The starting design is an antibody Fv that sits against the DAC domain of DisA, the DNA integrity scanning protein of Clostridium botulinum. All three VH CDRs meet a surface of loops and an arginine-rich helix, while VL rests on a neighbouring loop with arginines of its own.

Target sequence: DKELMNILKIMAPGTPLREGLENILRAKTGGLLILGDSDQILKLVDGGFKINSEYSPSYVYELAKMDGSIVLSSDLKKILCANAQLIPDSSIPTFETGTRHRTADRVAKQTGAIVIAISQRRNIITVYKGGIKYVLRDS

Starting design: VH: QVQLVQSGAEVKKPGASVKVSCKASGYTFTNFEIHWVRQAPGQGLEWMGYIETESGQTKYNEKFRGKATMTSDTSASTAYMELSSLRSDDTAVYYCARPKKQKDYLYYWGQGTTVTVSS VL: DIVMTQSPSTLSASVGDRVTITCKASQDVYDDLAWYQQKPGKAPKLLISDADTLESGVPSRFSGSGSGTEFTLTISSLQPDDFATYFCQQYYGESYTFGQGTKLEIK

Predicted structure:
Amino acid sequence: DKELMNILKIMAPGTPLREGLENILRAKTGGLLILGDSDQILKLVDGGFKINSEYSPSYVYELAKMDGSIVLSSDLKKILCANAQLIPDSSIPTFETGTRHRTADRVAKQTGAIVIAISQRRNIITVYKGGIKYVLRDS
Amino acid sequence: QVQLVQSGAEVKKPGASVKVSCKASGYTFTNFEIHWVRQAPGQGLEWMGYIETESGQTKYNEKFRGKATMTSDTSASTAYMELSSLRSDDTAVYYCARPKKQKDYLYYWGQGTTVTVSS
Amino acid sequence: DIVMTQSPSTLSASVGDRVTITCKASQDVYDDLAWYQQKPGKAPKLLISDADTLESGVPSRFSGSGSGTEFTLTISSLQPDDFATYFCQQYYGESYTFGQGTKLEIK
Repeated sequence: DKELMNILKIMAPGTPLREGLENILRAKTGGLLILGDSDQILKLVDGGFKINSEYSPSYVYELAKMDGSIVLSSDLKKILCANAQLIPDSSIPTFETGTRHRTADRVAKQTGAIVIAISQRRNIITVYKGGIKYVLRDS
Repeated sequence: QVQLVQSGAEVKKPGASVKVSCKASGYTFTNFEIHWVRQAPGQGLEWMGYIETESGQTKYNEKFRGKATMTSDTSASTAYMELSSLRSDDTAVYYCARPKKQKDYLYYWGQGTTVTVSS
Repeated sequence: DIVMTQSPSTLSASVGDRVTITCKASQDVYDDLAWYQQKPGKAPKLLISDADTLESGVPSRFSGSGSGTEFTLTISSLQPDDFATYFCQQYYGESYTFGQGTKLEIK
């Protein structure tokens, strides 16, 4: 599947994105990240702190310690904001439990964006895109 | 300033119903679920369920399914919890509560509403 | 439902004491565990989230530890304001069940 392979490519071990996600796992803070800055995506983003800095695995490590979500630019080169709330249409069905994973699934279905939920305790990273769910295994 | 203000104390007879309100302010009401928690006199806390305020979708603790009905009015930024067919063991303080942003644990609490059921 | 069992049910202690309250889950809840403090006539107040994260404004003498099925709330040097009832709550399962509570009393 081309879509799945593209997702796996940007999150492959050794990529800057993957390094950031693994840093968040080690921080044991959990995390919620959305990849994209289209108008459709930005409409769902409420509040938060404007960062507008270059992407760095160490920056997302620190930013994930805050409540809420991190928004990355579409080209994955910038961190746009942190501590933001993602507000999907709550009528969109989801089988996920817990607000982080429910939000991720709904946002991905609504926008088609890649949304990443990190469960620190279970040591897993879950990727959502357009109703597709992929659990990243330890490399 | 996030606030949850609940309706006043109620005294009811067995068999009646009661509807407790929880008015939210200081945030966008539809962005958060509202949980309900019961505490009988001298007892611990019991989680009753939550309502997703925009859609009206609910999750109930099985113990309270059929006894409690949770609703919301988005235009009034108010959540409601109705108890039907009241019995004396429904006497309790009922709290509404809201989680933090993208979290499941409860940070903001209403002041509680005492419901007393006596013949 | 996941059953949360607190021990002890009542704890008598003096100002300055180090106290420990334990919460056991009937199944793995990972770190989805919160601790609350409740004083008579008042709503519960969140102290600890995600097993060990101290909430802003909560005194540093409070700490949480544990994961999976066993969790501990510790008060390192008990103050007069700490005499209250403490509850754990898990939010991993279908129902977000509370422990039965631990009443902390002046000795």

Numbering is sequential along each chain. Binder residues are marked VH or VL, and unmarked residues are the target's. Every gain, loss and tie here, like every structure, is a computational estimate rather than a measurement.

Q: VH Asn31 hydrogen-bonds to Asp46 and Gln85, VH Phe32 leans on Gln85, and VL Asp31 hydrogen-bonds to Gln120. Does VH N31V/F32N with VL D31T reduce affinity?

A: Yes, predicted affinity falls sharply. The candidate finds no reliable pose, so contacts cannot tell us which substitution is responsible.

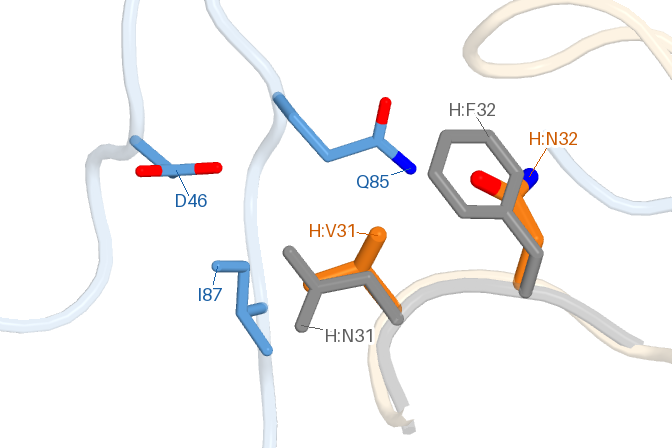
VH N31V/F32N near Asp46, Gln85 and Ile87, with old side chains gray, new ones orange and target residues blue. Here and below, any dashes link polar atoms that lie close in one sampled model; some don't hold up in repeat predictions, and the text doesn't count them.

Q: VH Lys101 lies against Gly68 and Gln85 and hydrogen-bonds to the Asn83 backbone. Does the Fv bind better with VH F32T/K101Q and VL D31N, which also revisit the ring on Gln85 and the acid at Gln120?

A: No, it is predicted to bind far worse, again without a settled pose. Both candidates remove VH Phe32 and VL Asp31, so either may matter, but neither is tested alone.

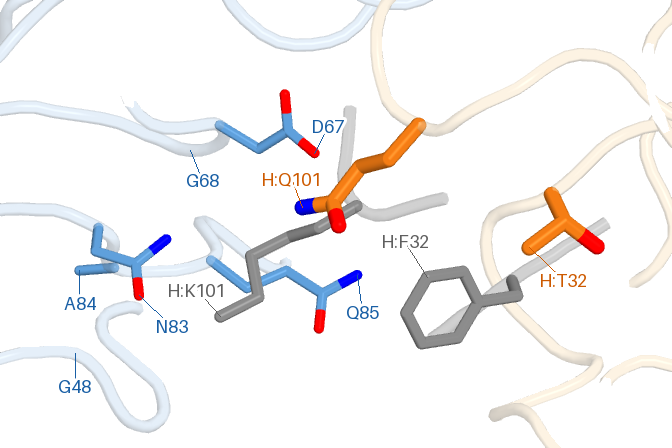
VH F32T/K101Q beside Gly68, Asn83 and Gln85.

Q: VH Glu52, in CDR-H2, forms salt bridges with Arg102 and Arg106 on the helix. Is VH E52Y an upgrade?

A: No, it is a large predicted downgrade, and the placement becomes uncertain. A neutral ring cannot balance two arginines, so the carboxylate is probably an anchor.

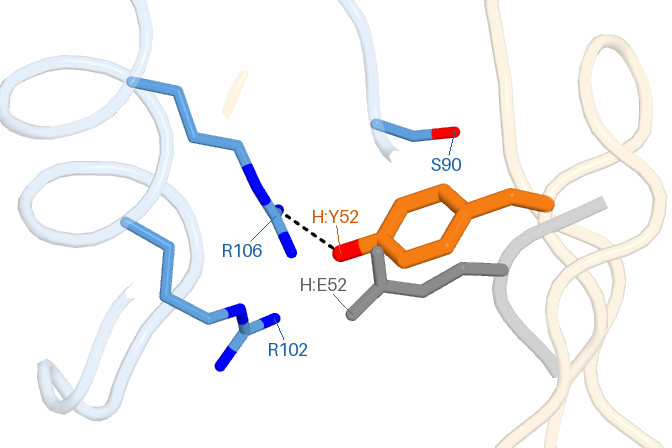
VH E52Y with Ser90, Arg102 and Arg106.

Q: VH Gln57 grazes Ser90, Ser91 and Arg106. In CDR-H3, VH Lys101 and VH Gln102 both touch Gly68, and the latter hydrogen-bonds to Thr103. What is your best estimate: does VH Q57N/K101L/Q102Y strengthen, weaken or preserve binding?

A: It strengthens binding greatly, by this estimate, and becomes the running best. VH Tyr102 nestles among Leu32, Gly68, Ser69, Arg100 and Thr103 and hydrogen-bonds to the Leu86 backbone. VH Leu101 stays against Gly68 and Gln85, while VH Asn57 remains peripheral. A ring that fills space and also satisfies a backbone group is a plausible explanation, though the three substitutions share the credit.

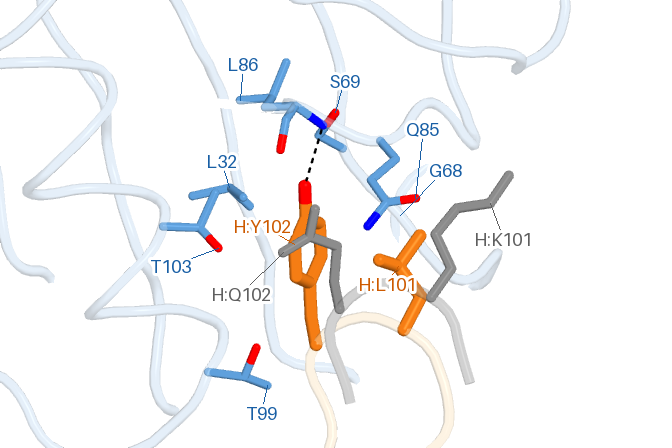
VH K101L/Q102Y among Leu32, Gly68, Gln85, Leu86 and Thr103.

Q: VH Asn31, in CDR-H1, hydrogen-bonds to Asp46 and Gln85 and touches Ile87. Could you say whether VH N31H is a favourable change?

A: Yes, it is predicted to be favourable, and we carry it forward. Histidine gives up the side-chain hydrogen bonds, keeps the one from its backbone to Gln85, and lies against all three residues. Its compact ring may cover this patch better without displacing the backbone.

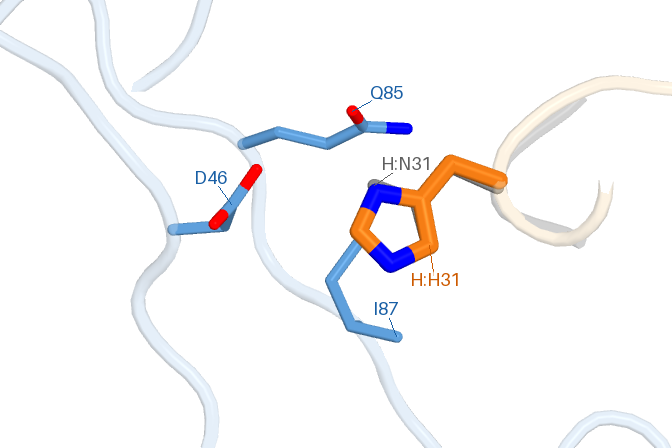
VH N31H beside Asp46, Gln85 and Ile87.

Q: VH Lys103 holds a positive charge close to that of Arg100. What do you expect of VH K103T relative to the running best?

A: Binding is expected to be slightly impaired. Threonine only brushes Thr99, although VL Asp31 and VL Asp50 gain contacts with Arg121. Removing the repulsion is apparently not enough, perhaps because a short, neutral side chain offers little in return.

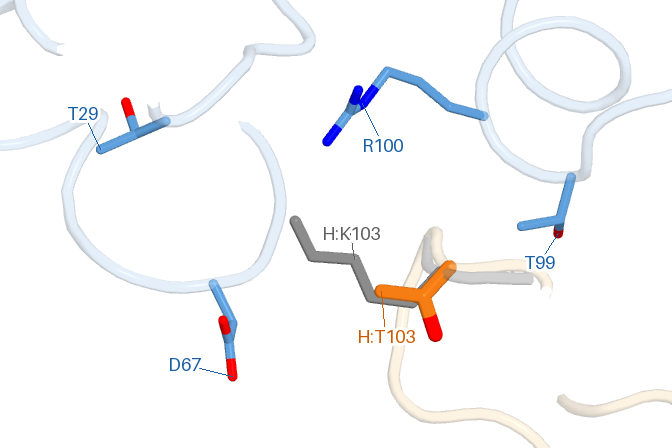
VH K103T near Thr99 and Arg100.

Q: VL Asp52, in CDR-L2, has no lasting contact with the target. Does VL D52W reduce affinity?

A: No, predicted affinity seems steady, and the running best stands. Tryptophan makes no lasting contact either, which probably explains why so different a side chain changes so little.

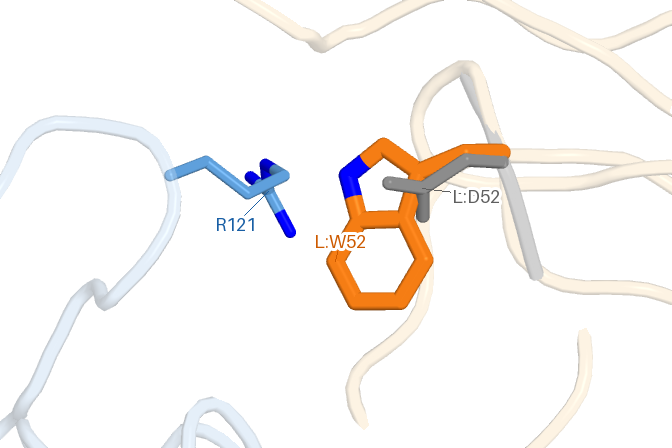
VL D52W shown with Arg121.

Q: VL Asp32, in CDR-L1, forms a salt bridge with Arg122. Does the Fv bind better with VL D32Y?

A: No, modelled binding is far worse. Tyrosine lies against Arg122 and hydrogen-bonds to it, but the charge pair is gone. Elsewhere, VH Tyr50 loses Arg102 and VH Ser55 loses its backbone bond to Ser90. As at VH Glu52, tyrosine seems a poor replacement for an acid facing arginine.

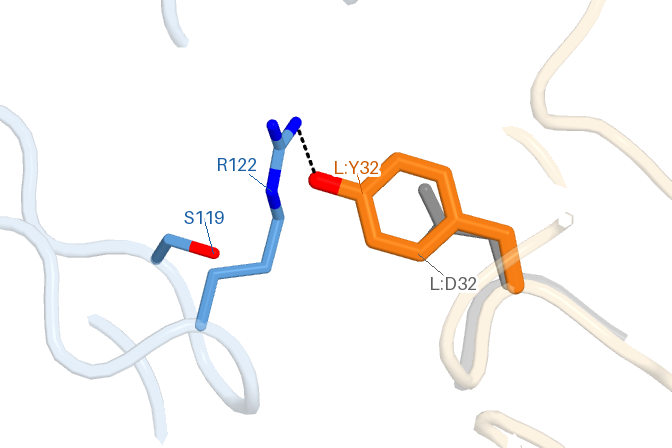
VL D32Y beside Ser119 and Arg122.

Q: VL Glu94, in CDR-L3, just reaches Thr97, while VH Tyr107 and VL Ser95 make no consistent contact. Is VH Y107L with VL E94L/S95P an upgrade?

A: No, the prediction is more of a sidegrade, and it is not kept. VL Leu94 settles onto Thr97, and the other two stay clear of the target. Contacts gained and lost elsewhere may roughly cancel.

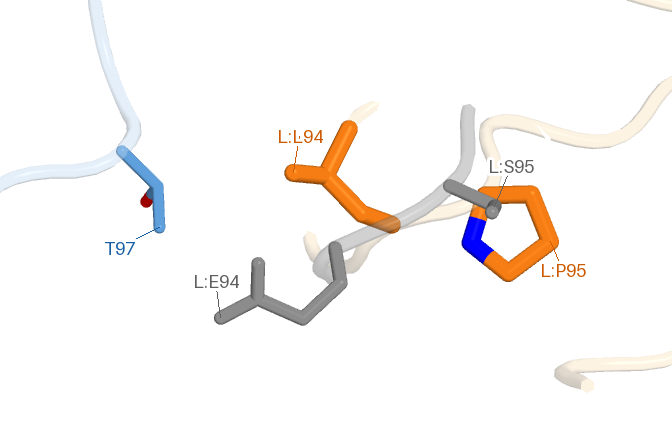
VL E94L/S95P near Thr97.

Q: VH His31 covers Asp46, Gln85 and Ile87, with its backbone bonded to Gln85. Would you estimate that VH H31Y strengthens, weakens or preserves binding?

A: It weakens binding, by this estimate. Tyrosine touches the same residues and adds a hydrogen bond to Asp46, but the backbone bond disappears, and VH Tyr102 also loses touch with Gln85. The longer side chain may nudge the loop out of position.

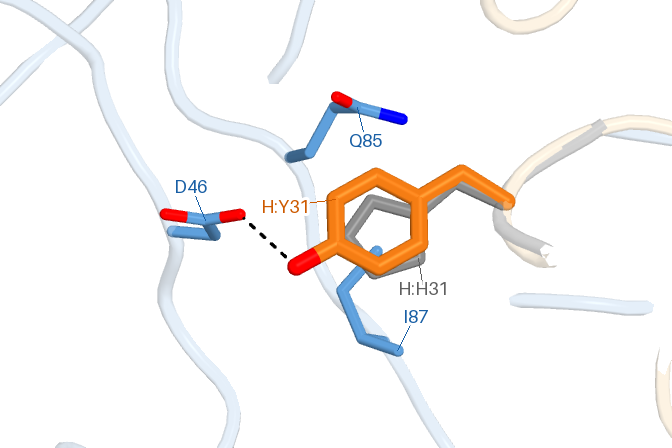
VH H31Y with Asp46, Gln85 and Ile87.

Q: VH Glu33 pairs with Arg102, VH Asp104 hydrogen-bonds to the Thr99 backbone, and VL Tyr30 rests on Arg122. Would you call VH E33Y/D104Q with VL Y30D favourable?

A: No, it is computed to be strongly unfavourable. VH Tyr33 offers Arg102 a hydrogen bond in place of a salt bridge, and VH Gln104 touches Thr99 without bonding to it. VL Asp30 leaves Arg122 and pairs with Lys28. Losing two VH acids may outweigh that new pair, though no substitution is isolated.

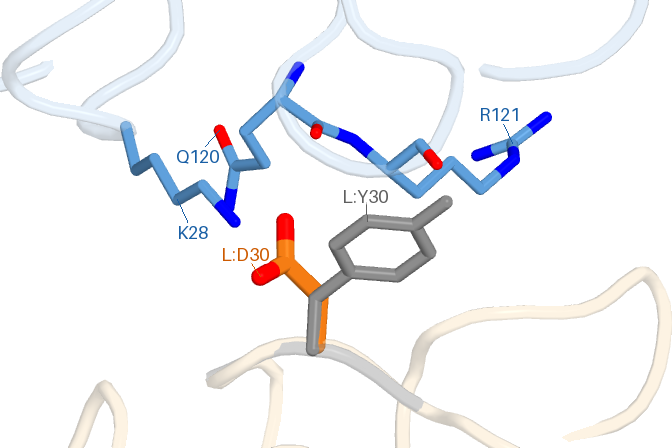
VL Y30D near Lys28, Gln120 and Arg121, with the old binder laid onto the new pose.

Q: VH His31 lies on Asp46, Gln85 and Ile87, VH Ser55 holds Ser90, and VH Tyr102 bonds to the Leu86 backbone. How should VH H31S/S55T/Y102W compare with the running best?

A: Binding is expected to be severely impaired. The pose shifts, leaving VH Ser31 and VH Thr55 with only glancing contacts and separating VH Glu33 from Arg102. VH Trp102 still reaches Leu32 but bonds to Asp67 and Ser69 instead of Leu86. The bulkier ring, the lost histidine or both may be moving the Fv.

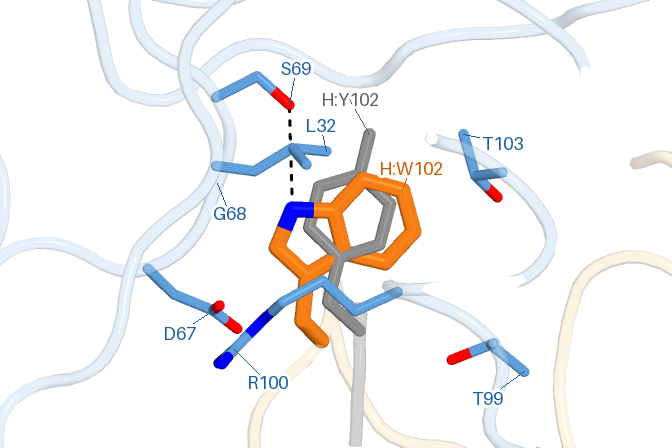
VH Y102W among Leu32, Asp67, Ser69 and Arg100.

Q: VH Tyr50 hydrogen-bonds to Arg102, while VH Leu101 and VH Tyr102 press against Gly68 and Gln85. Does VH Y50S/L101S/Y102I reduce affinity?

A: Yes, predicted affinity drops steeply, and no dependable pose emerges. All three side chains shrink, so lost packing is a reasonable guess, but we cannot apportion the blame.

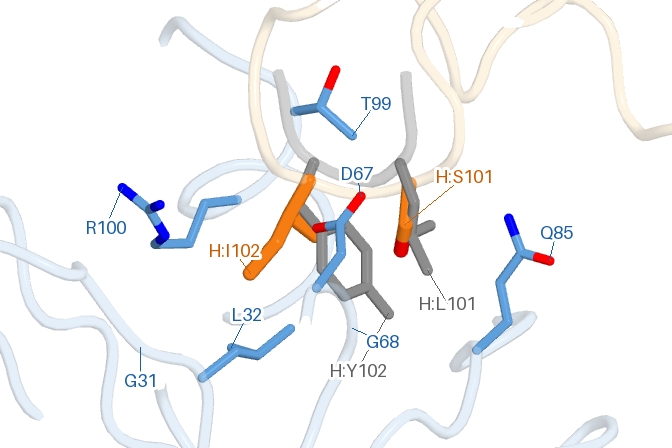
VH L101S/Y102I near Leu32, Gly68 and Gln85.

Q: VH Glu54 now only skims Ser90, VH Leu101 covers Gly68 and Gln85, and VH Tyr102 bonds to Leu86. Does the Fv bind better with VH E54G/L101N/Y102F?

A: No, it is predicted to bind far worse, with no clear placement. Keeping a ring at VH position 102 is not sufficient here. The missing hydroxyl, the polar replacement for leucine and the flexible glycine could each contribute.

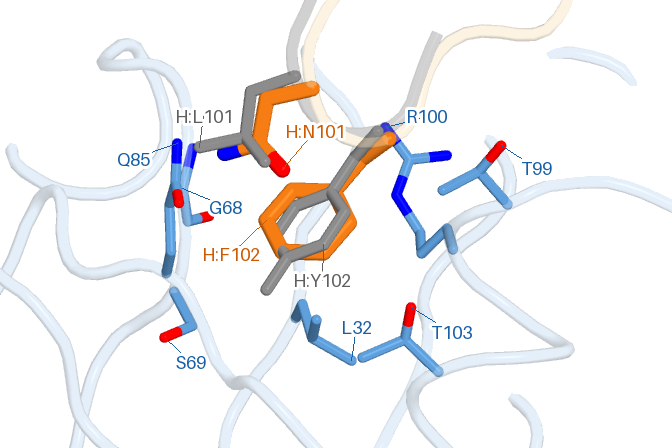
VH L101N/Y102F with Leu32, Gly68, Gln85 and Thr103.

Q: VH Lys103 still sits near Arg100, VL Asp31 touches Arg121, and VL Glu94 grazes Thr97. Is VH K103E with VL D31E/E94L an upgrade?

A: Yes, it is a predicted upgrade and the new running best. VH Glu103 forms salt bridges with Arg100 and Arg121, and the longer acid at VL position 31 reaches Lys28. VH Asp104, VL Asp50 and VL Tyr91 also close around Arg121, while VL Leu94 hardly meets Thr97. Turning repulsion into attraction may achieve what neutral threonine could not, although these substitutions arrive together.

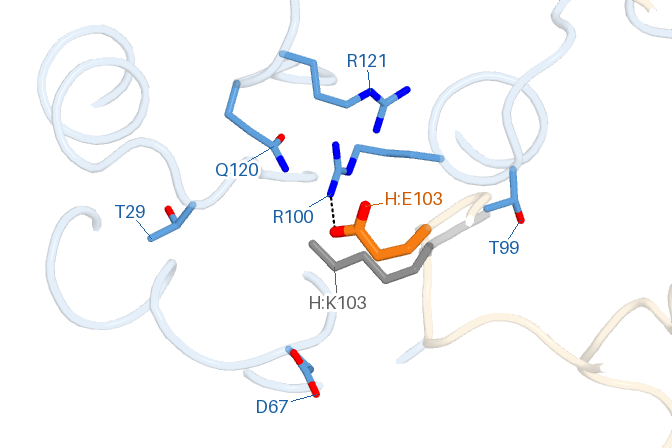
VH K103E beside Arg100 and Arg121.

That candidate is the best overall and is predicted to bind far better than the start. It carries VH N31H/Q57N/K101L/Q102Y/K103E and VL D31E/E94L.

Final design: VH: QVQLVQSGAEVKKPGASVKVSCKASGYTFTHFEIHWVRQAPGQGLEWMGYIETESGNTKYNEKFRGKATMTSDTSASTAYMELSSLRSDDTAVYYCARPKLYEDYLYYWGQGTTVTVSS VL: DIVMTQSPSTLSASVGDRVTITCKASQDVYEDLAWYQQKPGKAPKLLISDADTLESGVPSRFSGSGSGTEFTLTISSLQPDDFATYFCQQYYGLSYTFGQGTKLEIK

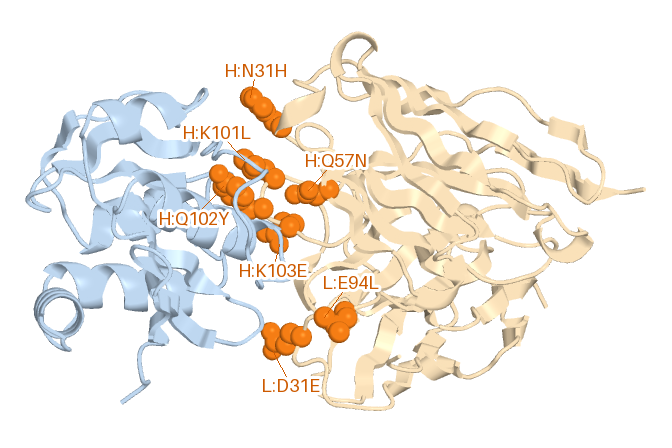
The final complex, with the target pale blue, the binder pale orange and side chains that differ from the start as orange spheres.

So what does this target want? The predictions favour acids facing its basic residues: VH Glu33 at Arg102, VH Glu52 at Arg102 and Arg106, VH Glu103 at Arg100 and Arg121, VL Glu31 at Lys28, and VL Asp32 at Arg121 and Arg122. VH Asp104 and VL Asp50 add to the cluster around Arg121, while VH Tyr50 flanks Arg102, and VL Tyr30 and VL Tyr92 flank Arg122.

Alongside those charges, they favour closely fitted packing: a compact histidine at VH position 31, leucine at VH position 101 over Gly68 and Gln85, and tyrosine at VH position 102, reaching both Leu32 and the Leu86 backbone. Support for the last two comes only from combined substitutions.

The predictions argue against trading a salt-bridging acid for tyrosine, enlarging VH His31 to tyrosine, or disturbing the CDR-H3 leucine and tyrosine. They show little to gain from hydrophobic side chains at positions that scarcely reach the target.